# Side-chain changes in a minibinder against a cyclic nucleotide-binding domain-containing protein

The surface that the binder covers on this cyclic nucleotide-binding domain-containing protein is made of β-strands, their neighboring loops and a short helical segment. It presents a mixture of aromatic, aliphatic, polar and charged side chains. All structures here are computed, and all outcomes come from scoring their interfaces rather than from measurement.

Target sequence: MNIKIRNGIQVEANGGLIVEQAWLQYASGPLVRDGNIINVGEKIKIHLIIQGWKGMNDVISIGASERITTDEGQCLLEATDMFADYATLSLQAVQKISLSAVIDNIDRLVDYFKVDFRIWSKMYREQEITGYYQFHI

Starting sequence of the 63-residue binder: MELINMTLEELLELAKEELSGEDYKEFYNIYKALSEEYDDEEELIEEVQSYLKYFLDGQRVEV

Each variant is made from the best design so far, called the reference, and is compared with it. Residues belong to the binder unless assigned to the target.

## The binder's helices, loop and terminal strand

The first variant changes Asn29 to Pro in helix 2 and Tyr51 to Phe in helix 3. The starting design has no reliable placement on the target, so neither residue has assignable contacts. Predicted binding is about the same, and the changes are dropped. The variant's placement is also uncertain, which prevents a structural reading.

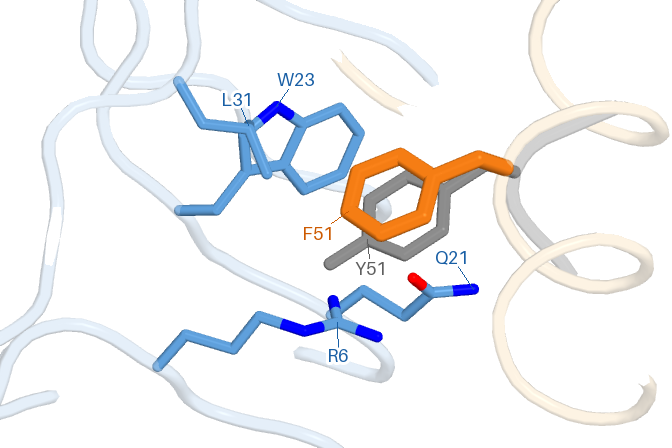
Tyr51 to Phe, with the old side chain in gray, the new one in orange, and target Arg6, Gln21, Trp23 and Leu31 in blue. The close-ups each come from a single predicted structure, whose polar contacts are dashed; some don't hold up in repeat predictions, and the text doesn't count them.

In the loop after helix 3, where contacts are likewise undefined, Gln59 to Glu is paired with Arg60 to Leu. This variant scores below the reference. The loop becomes more negative, but without a dependable model of the complex the cause remains open.

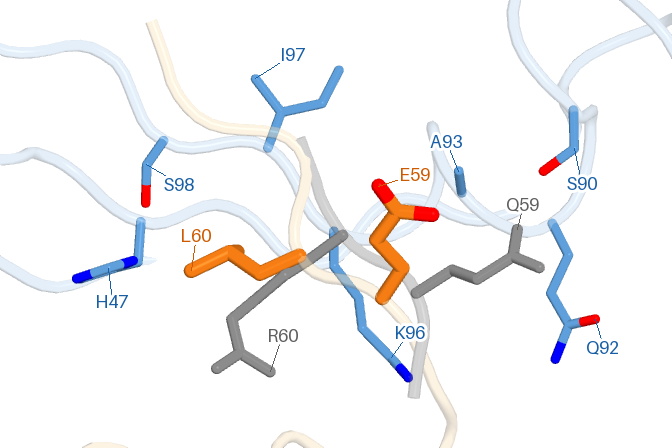
Gln59 to Glu and Arg60 to Leu, shown with target Ser90, Ala93 and Lys96.

Ala33 to Ser adds a hydroxyl to a helix 2 residue with no established partner. The change is predicted to improve binding and enters the reference. The binder now takes a well-defined position, with Ser33 resting against target Leu31 and hydrogen bonding to its backbone. Alanine's side chain cannot make this bond, which probably helps locate the helix on the target loop.

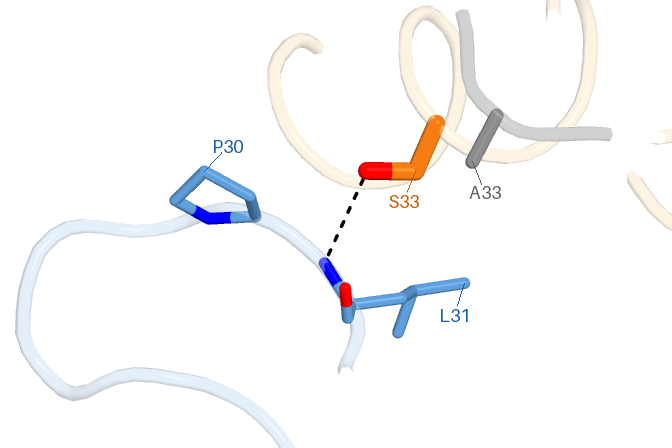
Ala33 to Ser beside target Pro30 and Leu31.

Val61 to Ile alters the terminal strand, where valine contacts target Phe83, Leu89 and Ala93 and pairs with the backbone of target Lys96 and Ser98. The change is predicted to be harmless but brings no gain, so valine stays. Isoleucine preserves the pairing and exchanges target Ala93 for target Tyr86 and Ile97, suggesting that this hydrophobic patch has room for an extra carbon.

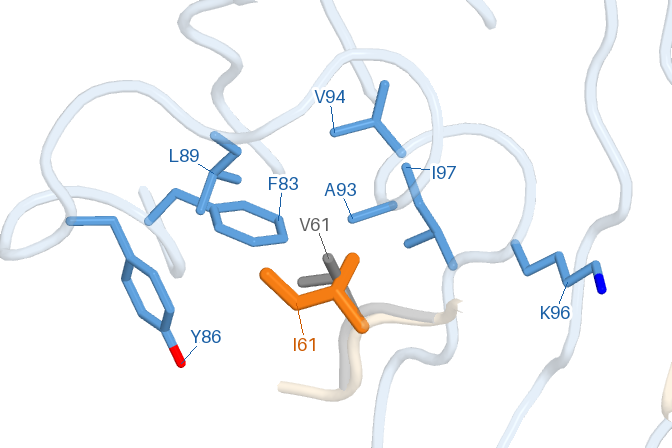
Val61 to Ile among target Phe83, Tyr86, Leu89 and Ile97.

Asn29 to Ser shortens a helix 2 side chain that lies against target Gly29. Predicted binding is improved, and Ser29 is carried forward. Serine meets the same glycine, while Glu26 gains a hydrogen bond to target Gln25. Ser50 loses contact with target Lys4, and the Asp57 backbone loses its bond to target Gln92. The smaller residue may let the helix settle more favorably.

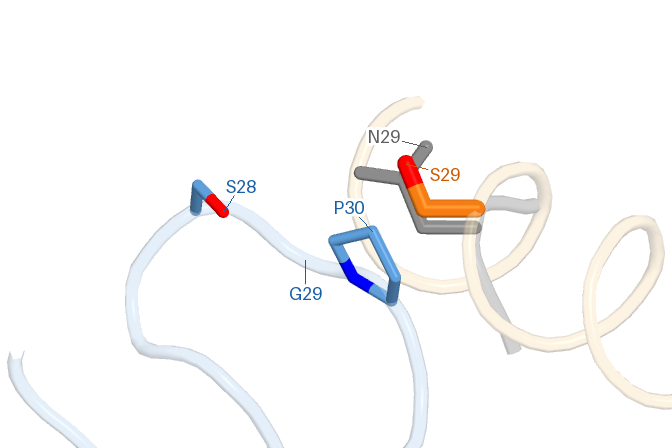
Asn29 to Ser opposite target Ser28, Gly29 and Pro30.

The next variant combines Ser29 to Ala, facing target Gly29, with Tyr51 to Phe, facing target Trp23 and Leu31. Removing both hydroxyls is predicted to impair binding. The existing contacts persist and Phe51 also reaches target Arg6, whose salt bridge passes from Glu37 to Glu47. These shifts do not clearly explain the decline or identify which change causes it.

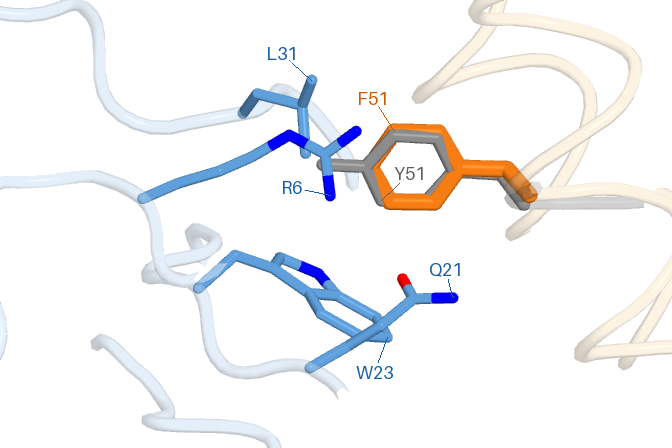
Tyr51 to Phe near target Arg6, Trp23 and Leu31.

## Around target Trp23 and the basic side chains

Tyr54 to Leu is tested with Glu62 to Tyr. Tyr54, in helix 3, lies against target Trp23, Ile49 and Lys96, while Glu62, in the strand, touches target Ser98 and forms a salt bridge with target Lys45. Predicted binding is greatly reduced. Leu54 loses both the packing and a backbone hydrogen bond with target Lys96, and Tyr62 meets target His47 in place of the Lys45 partner. Losing the ring at position 54, the charge pair or both could account for this.

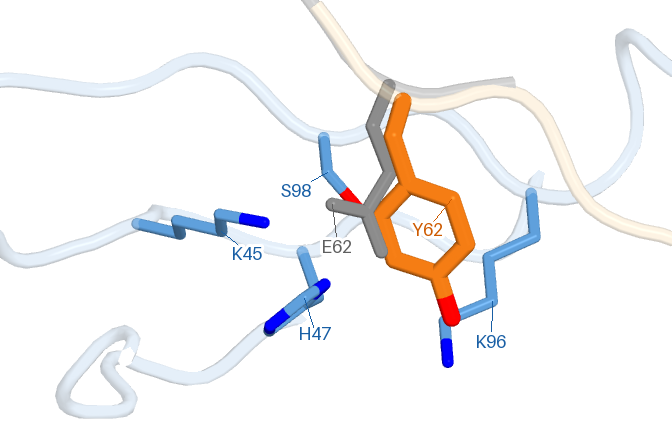
Glu62 to Tyr with target Lys45, His47, Lys96 and Ser98.

Glu47 to Leu and Glu62 to Arg replace the salt-bridge partners of target Lys4 and Lys45, respectively. The variant scores far below the reference. Leu47 touches target Ile3, and Arg62 puts a positive charge close to target Lys45. New hydrogen bonds elsewhere apparently cannot offset the lost attraction and added repulsion.

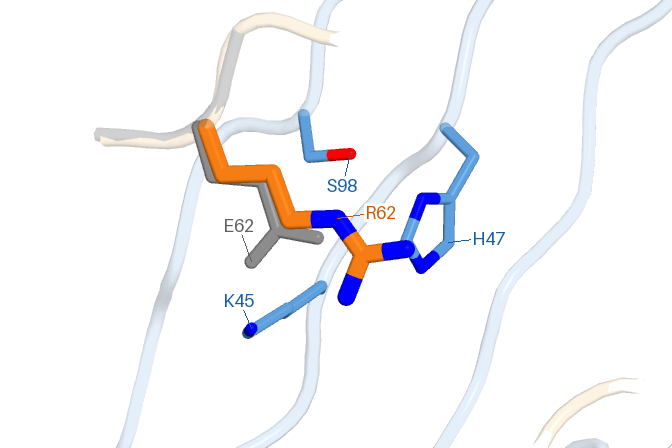
Glu62 to Arg beside target Lys45, His47 and Ser98.

Glu47 to Leu recurs with Ser50 to Ile, one turn along helix 3, where serine hydrogen bonds to target Gln21. Together they are predicted to be harmful. Both new side chains reach target Ile3, and Ile50 also contacts target Lys4 and Gln21. This added packing seems a poor exchange for the Glu47 salt bridge and the serine's hydrogen bond.

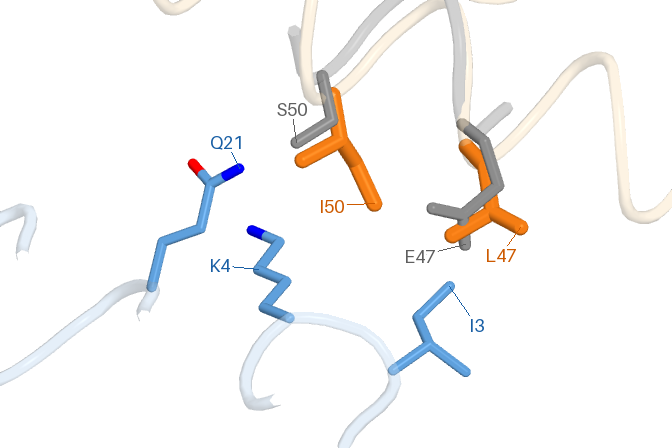
Ser50 to Ile and Glu47 to Leu near target Ile3, Lys4 and Gln21.

Ser50 to Phe again replaces the partner of target Gln21, this time alongside Arg60 to Asp, at a loop position touching target Lys96. The pair is predicted to boost binding, and both changes join the reference. Phe50 spreads across target Arg6, Gln21, Trp23 and Ile49, and Glu47 takes over the salt bridge to target Arg6 from Glu37. Asp60 keeps its predecessor's contact. The ring's broad coverage is a plausible source of the gain, although neither change is tested alone.

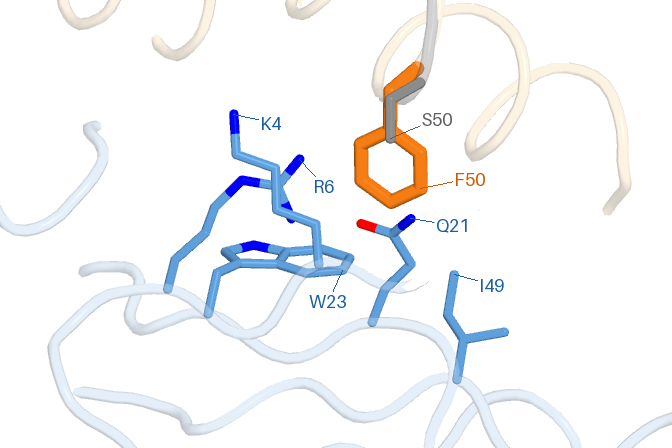
Ser50 to Phe among target Arg6, Gln21, Trp23 and Ile49.

Glu47 to Gln changes the residue now bridging target Lys4 and Arg6, and the accompanying Val61 to Glu changes one facing target Phe83, Leu89 and Ala93. Predicted binding falls sharply, and the binder can no longer be placed reliably. New contacts cannot be assigned, but neutralizing a paired acid and putting a charge into a hydrophobic patch are both likely to be costly.

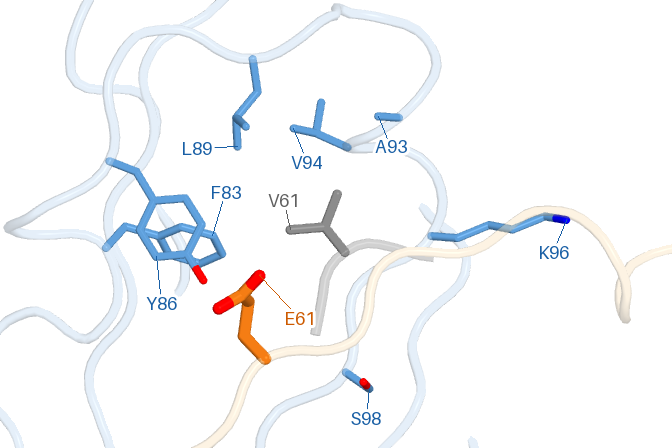
Val61 to Glu, overlaid on the reference's pose, with target Phe83, Leu89 and Ala93.

Glu22 to Asp, at a helix 2 position with no persistent target contact, comes with Asp60 to Arg, which restores the original neighbor of target Lys96. This variant scores above the reference and replaces it. Asp22 also lacks a steady partner, and Arg60 touches the same lysine. Glu62 regains contact with target Ser98 while Ser29 loses target Pro30, leaving no clear explanation for the gain.

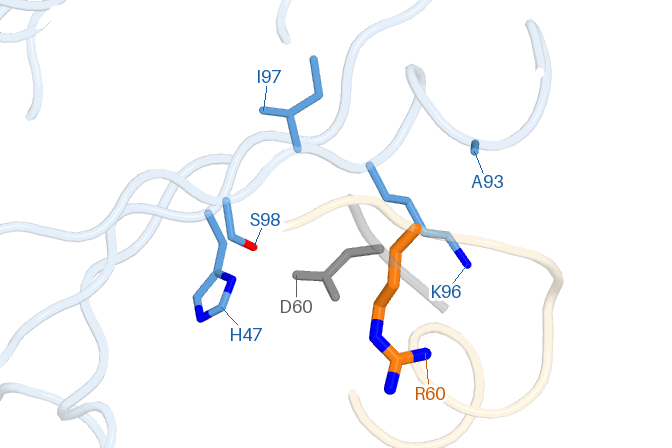
Asp60 to Arg with target His47, Ala93, Lys96 and Ser98.

## The contact faces of helices 2 and 3

Glu26 to Arg and Ser29 to Thr change residues that, respectively, hydrogen bond to target Gln25 and lie against target Gly29. The combination is predicted to diminish binding strongly. Arg26 gives up the hydrogen bond and sits near the like charge of target Lys45, while Thr29 extends its contact to target Pro30. Repulsion is a likely contributor, though threonine's branched side chain may also fit poorly.

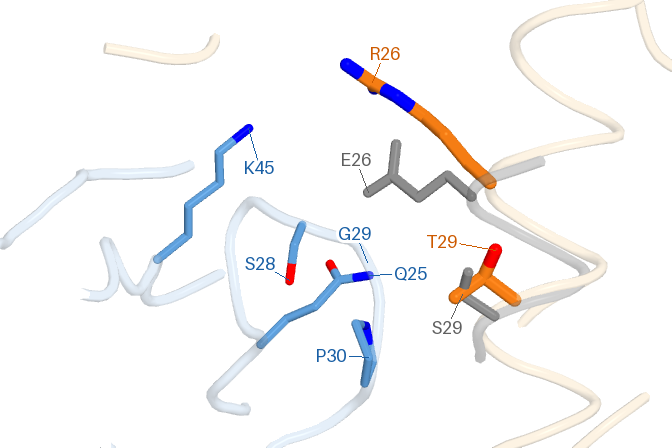
Ser29 to Thr and Glu26 to Arg near target Gln25, Gly29, Pro30 and Lys45.

Tyr54 to Trp enlarges the ring lying on target Trp23, Ile49 and Lys96. It is paired with Gln59 to Glu, where glutamine touches target Ala93 and hydrogen bonds to target Ser90. Predicted binding is essentially unchanged, and the reference stands. Trp54 additionally reaches target His47, Leu48 and Ile97, but the hydrogen bonds from positions 59 and 33 disappear, so gains and losses may cancel.

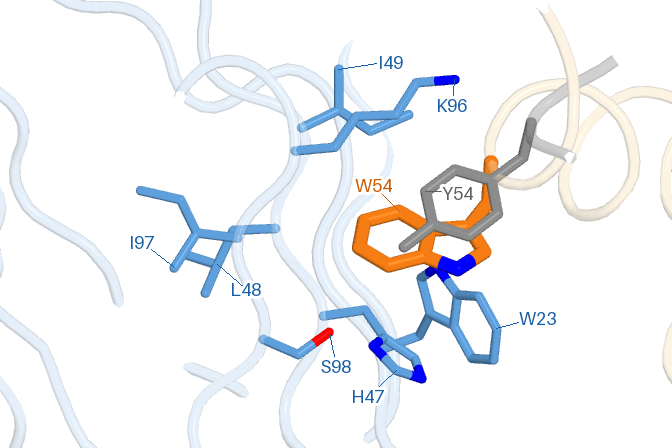
Tyr54 to Trp among target Trp23, His47, Ile49 and Lys96.

Glu37 to Met replaces an acid close to target Asp34, while Gln49 to Arg alters a helix 3 residue with no regular partner. The pair is predicted to be helpful, and both changes are kept. Met37 only grazes target Leu31 and Arg33, and Arg49 makes no lasting contact. Relief of repulsion between the acids is a more plausible reason than new packing, although Arg49 may contribute indirectly.

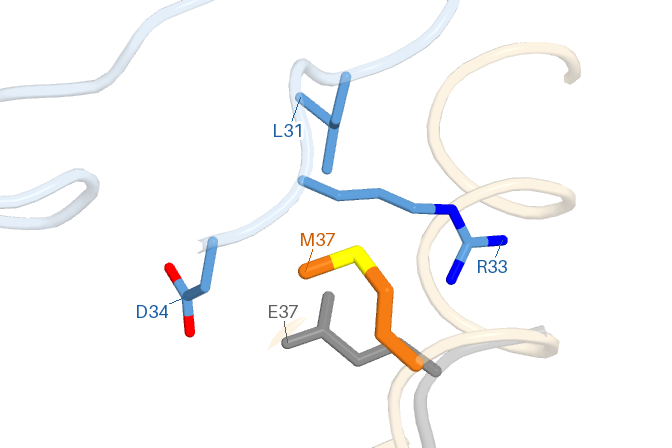
Glu37 to Met beside target Leu31, Arg33 and Asp34.

## The paired strands and adjoining contacts

Ile30 to Thr, in helix 2 against target Gln25 and Leu31, is combined with Val61 to Tyr, against target Phe83 and Leu89. Predicted binding is reduced. Thr30 hydrogen bonds to target Gln25 as Glu26 loses its own bond there. Tyr61 keeps the strand pairing, touches more of the target and bonds to the backbone of target Ser90, but Glu62 loses its packing against target Lys45. The new contacts may come at the expense of better ones.

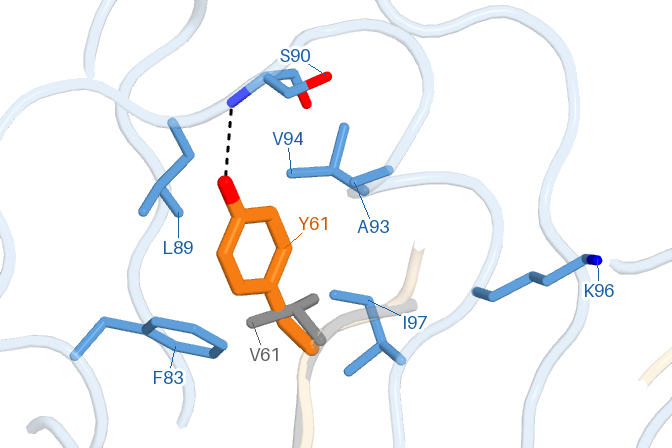
Val61 to Tyr with target Phe83, Leu89, Ser90 and Ile97.

Tyr51 to Asn replaces the ring on target Trp23 and Leu31, and Glu62 to Arg reverses the charge paired with target Lys45. The variant scores far below the reference, and its position on the target becomes uncertain. The repulsion seen earlier with Arg62 may recur, compounded by the loss of aromatic packing.

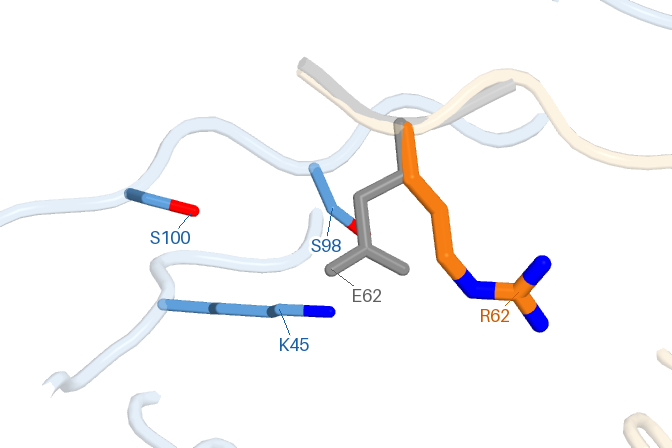
Glu62 to Arg shown with target Lys45, Ser98 and Ser100.

Asp57 to Glu and Val63 to Ile each add a carbon. The Asp57 backbone bonds to target Lys96, while Val63 contacts target Met82, Phe83 and Tyr86 and pairs with the backbone of target Ser98 and Ser100. The changes are predicted to be harmless, with no advantage, and are not retained. Ile63 adds target Leu99, and Glu62 loses packing against target Lys45. The bond from position 57 and the strand pairing both persist, which probably explains the similar result.

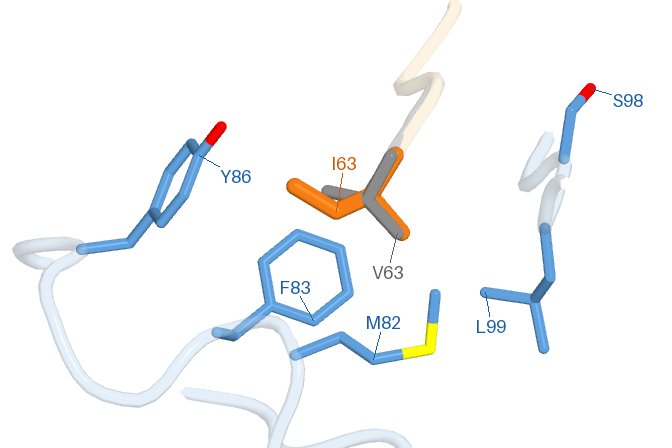
Val63 to Ile among target Met82, Phe83, Tyr86 and Leu99.

## The whole interface

The best design overall carries Glu22 to Asp, Asn29 to Ser, Ala33 to Ser, Glu37 to Met, Gln49 to Arg and Ser50 to Phe. It scores far above the starting design, and its interface is predicted with confidence.

Final sequence: MELINMTLEELLELAKEELSGDDYKEFYSIYKSLSEMYDDEEELIEEVRFYLKYFLDGQRVEV

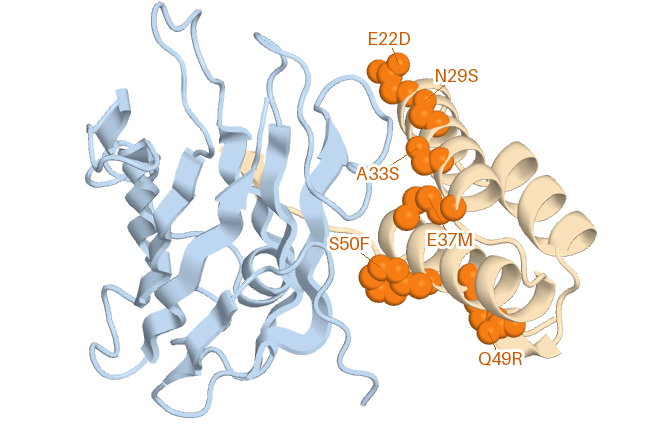
The final complex, with the target in pale blue, the binder in pale orange and side chains that differ from the start as orange spheres.

Along helix 2, the predictions favor small polar residues facing the loop at target Gly29 and Leu31. Ser29 and Ser33 are each supported by a single change. Nearby, Ile30 and Leu34 cover target Leu31, Glu26 bonds to target Gln25, and Glu36 pairs with target Arg33. On helix 3, they favor aromatic residues at positions 50, 51 and 54 around target Trp23. In the terminal strand, they favor backbone pairing with target Lys96, Ser98 and Ser100, with valine or isoleucine at positions 61 and 63 against the patch around target Phe83.

The evidence on charge comes from paired changes and is less direct. The predictions favor acids at position 47, facing target Lys4 and Arg6, and at position 62, facing target Lys45, with an uncharged residue at position 37 near target Asp34. They disfavor variants that put arginine at position 26 or 62, neutralize Glu47, replace the ring at position 51 or 54 with a smaller nonaromatic side chain, or place glutamate or tyrosine at position 61.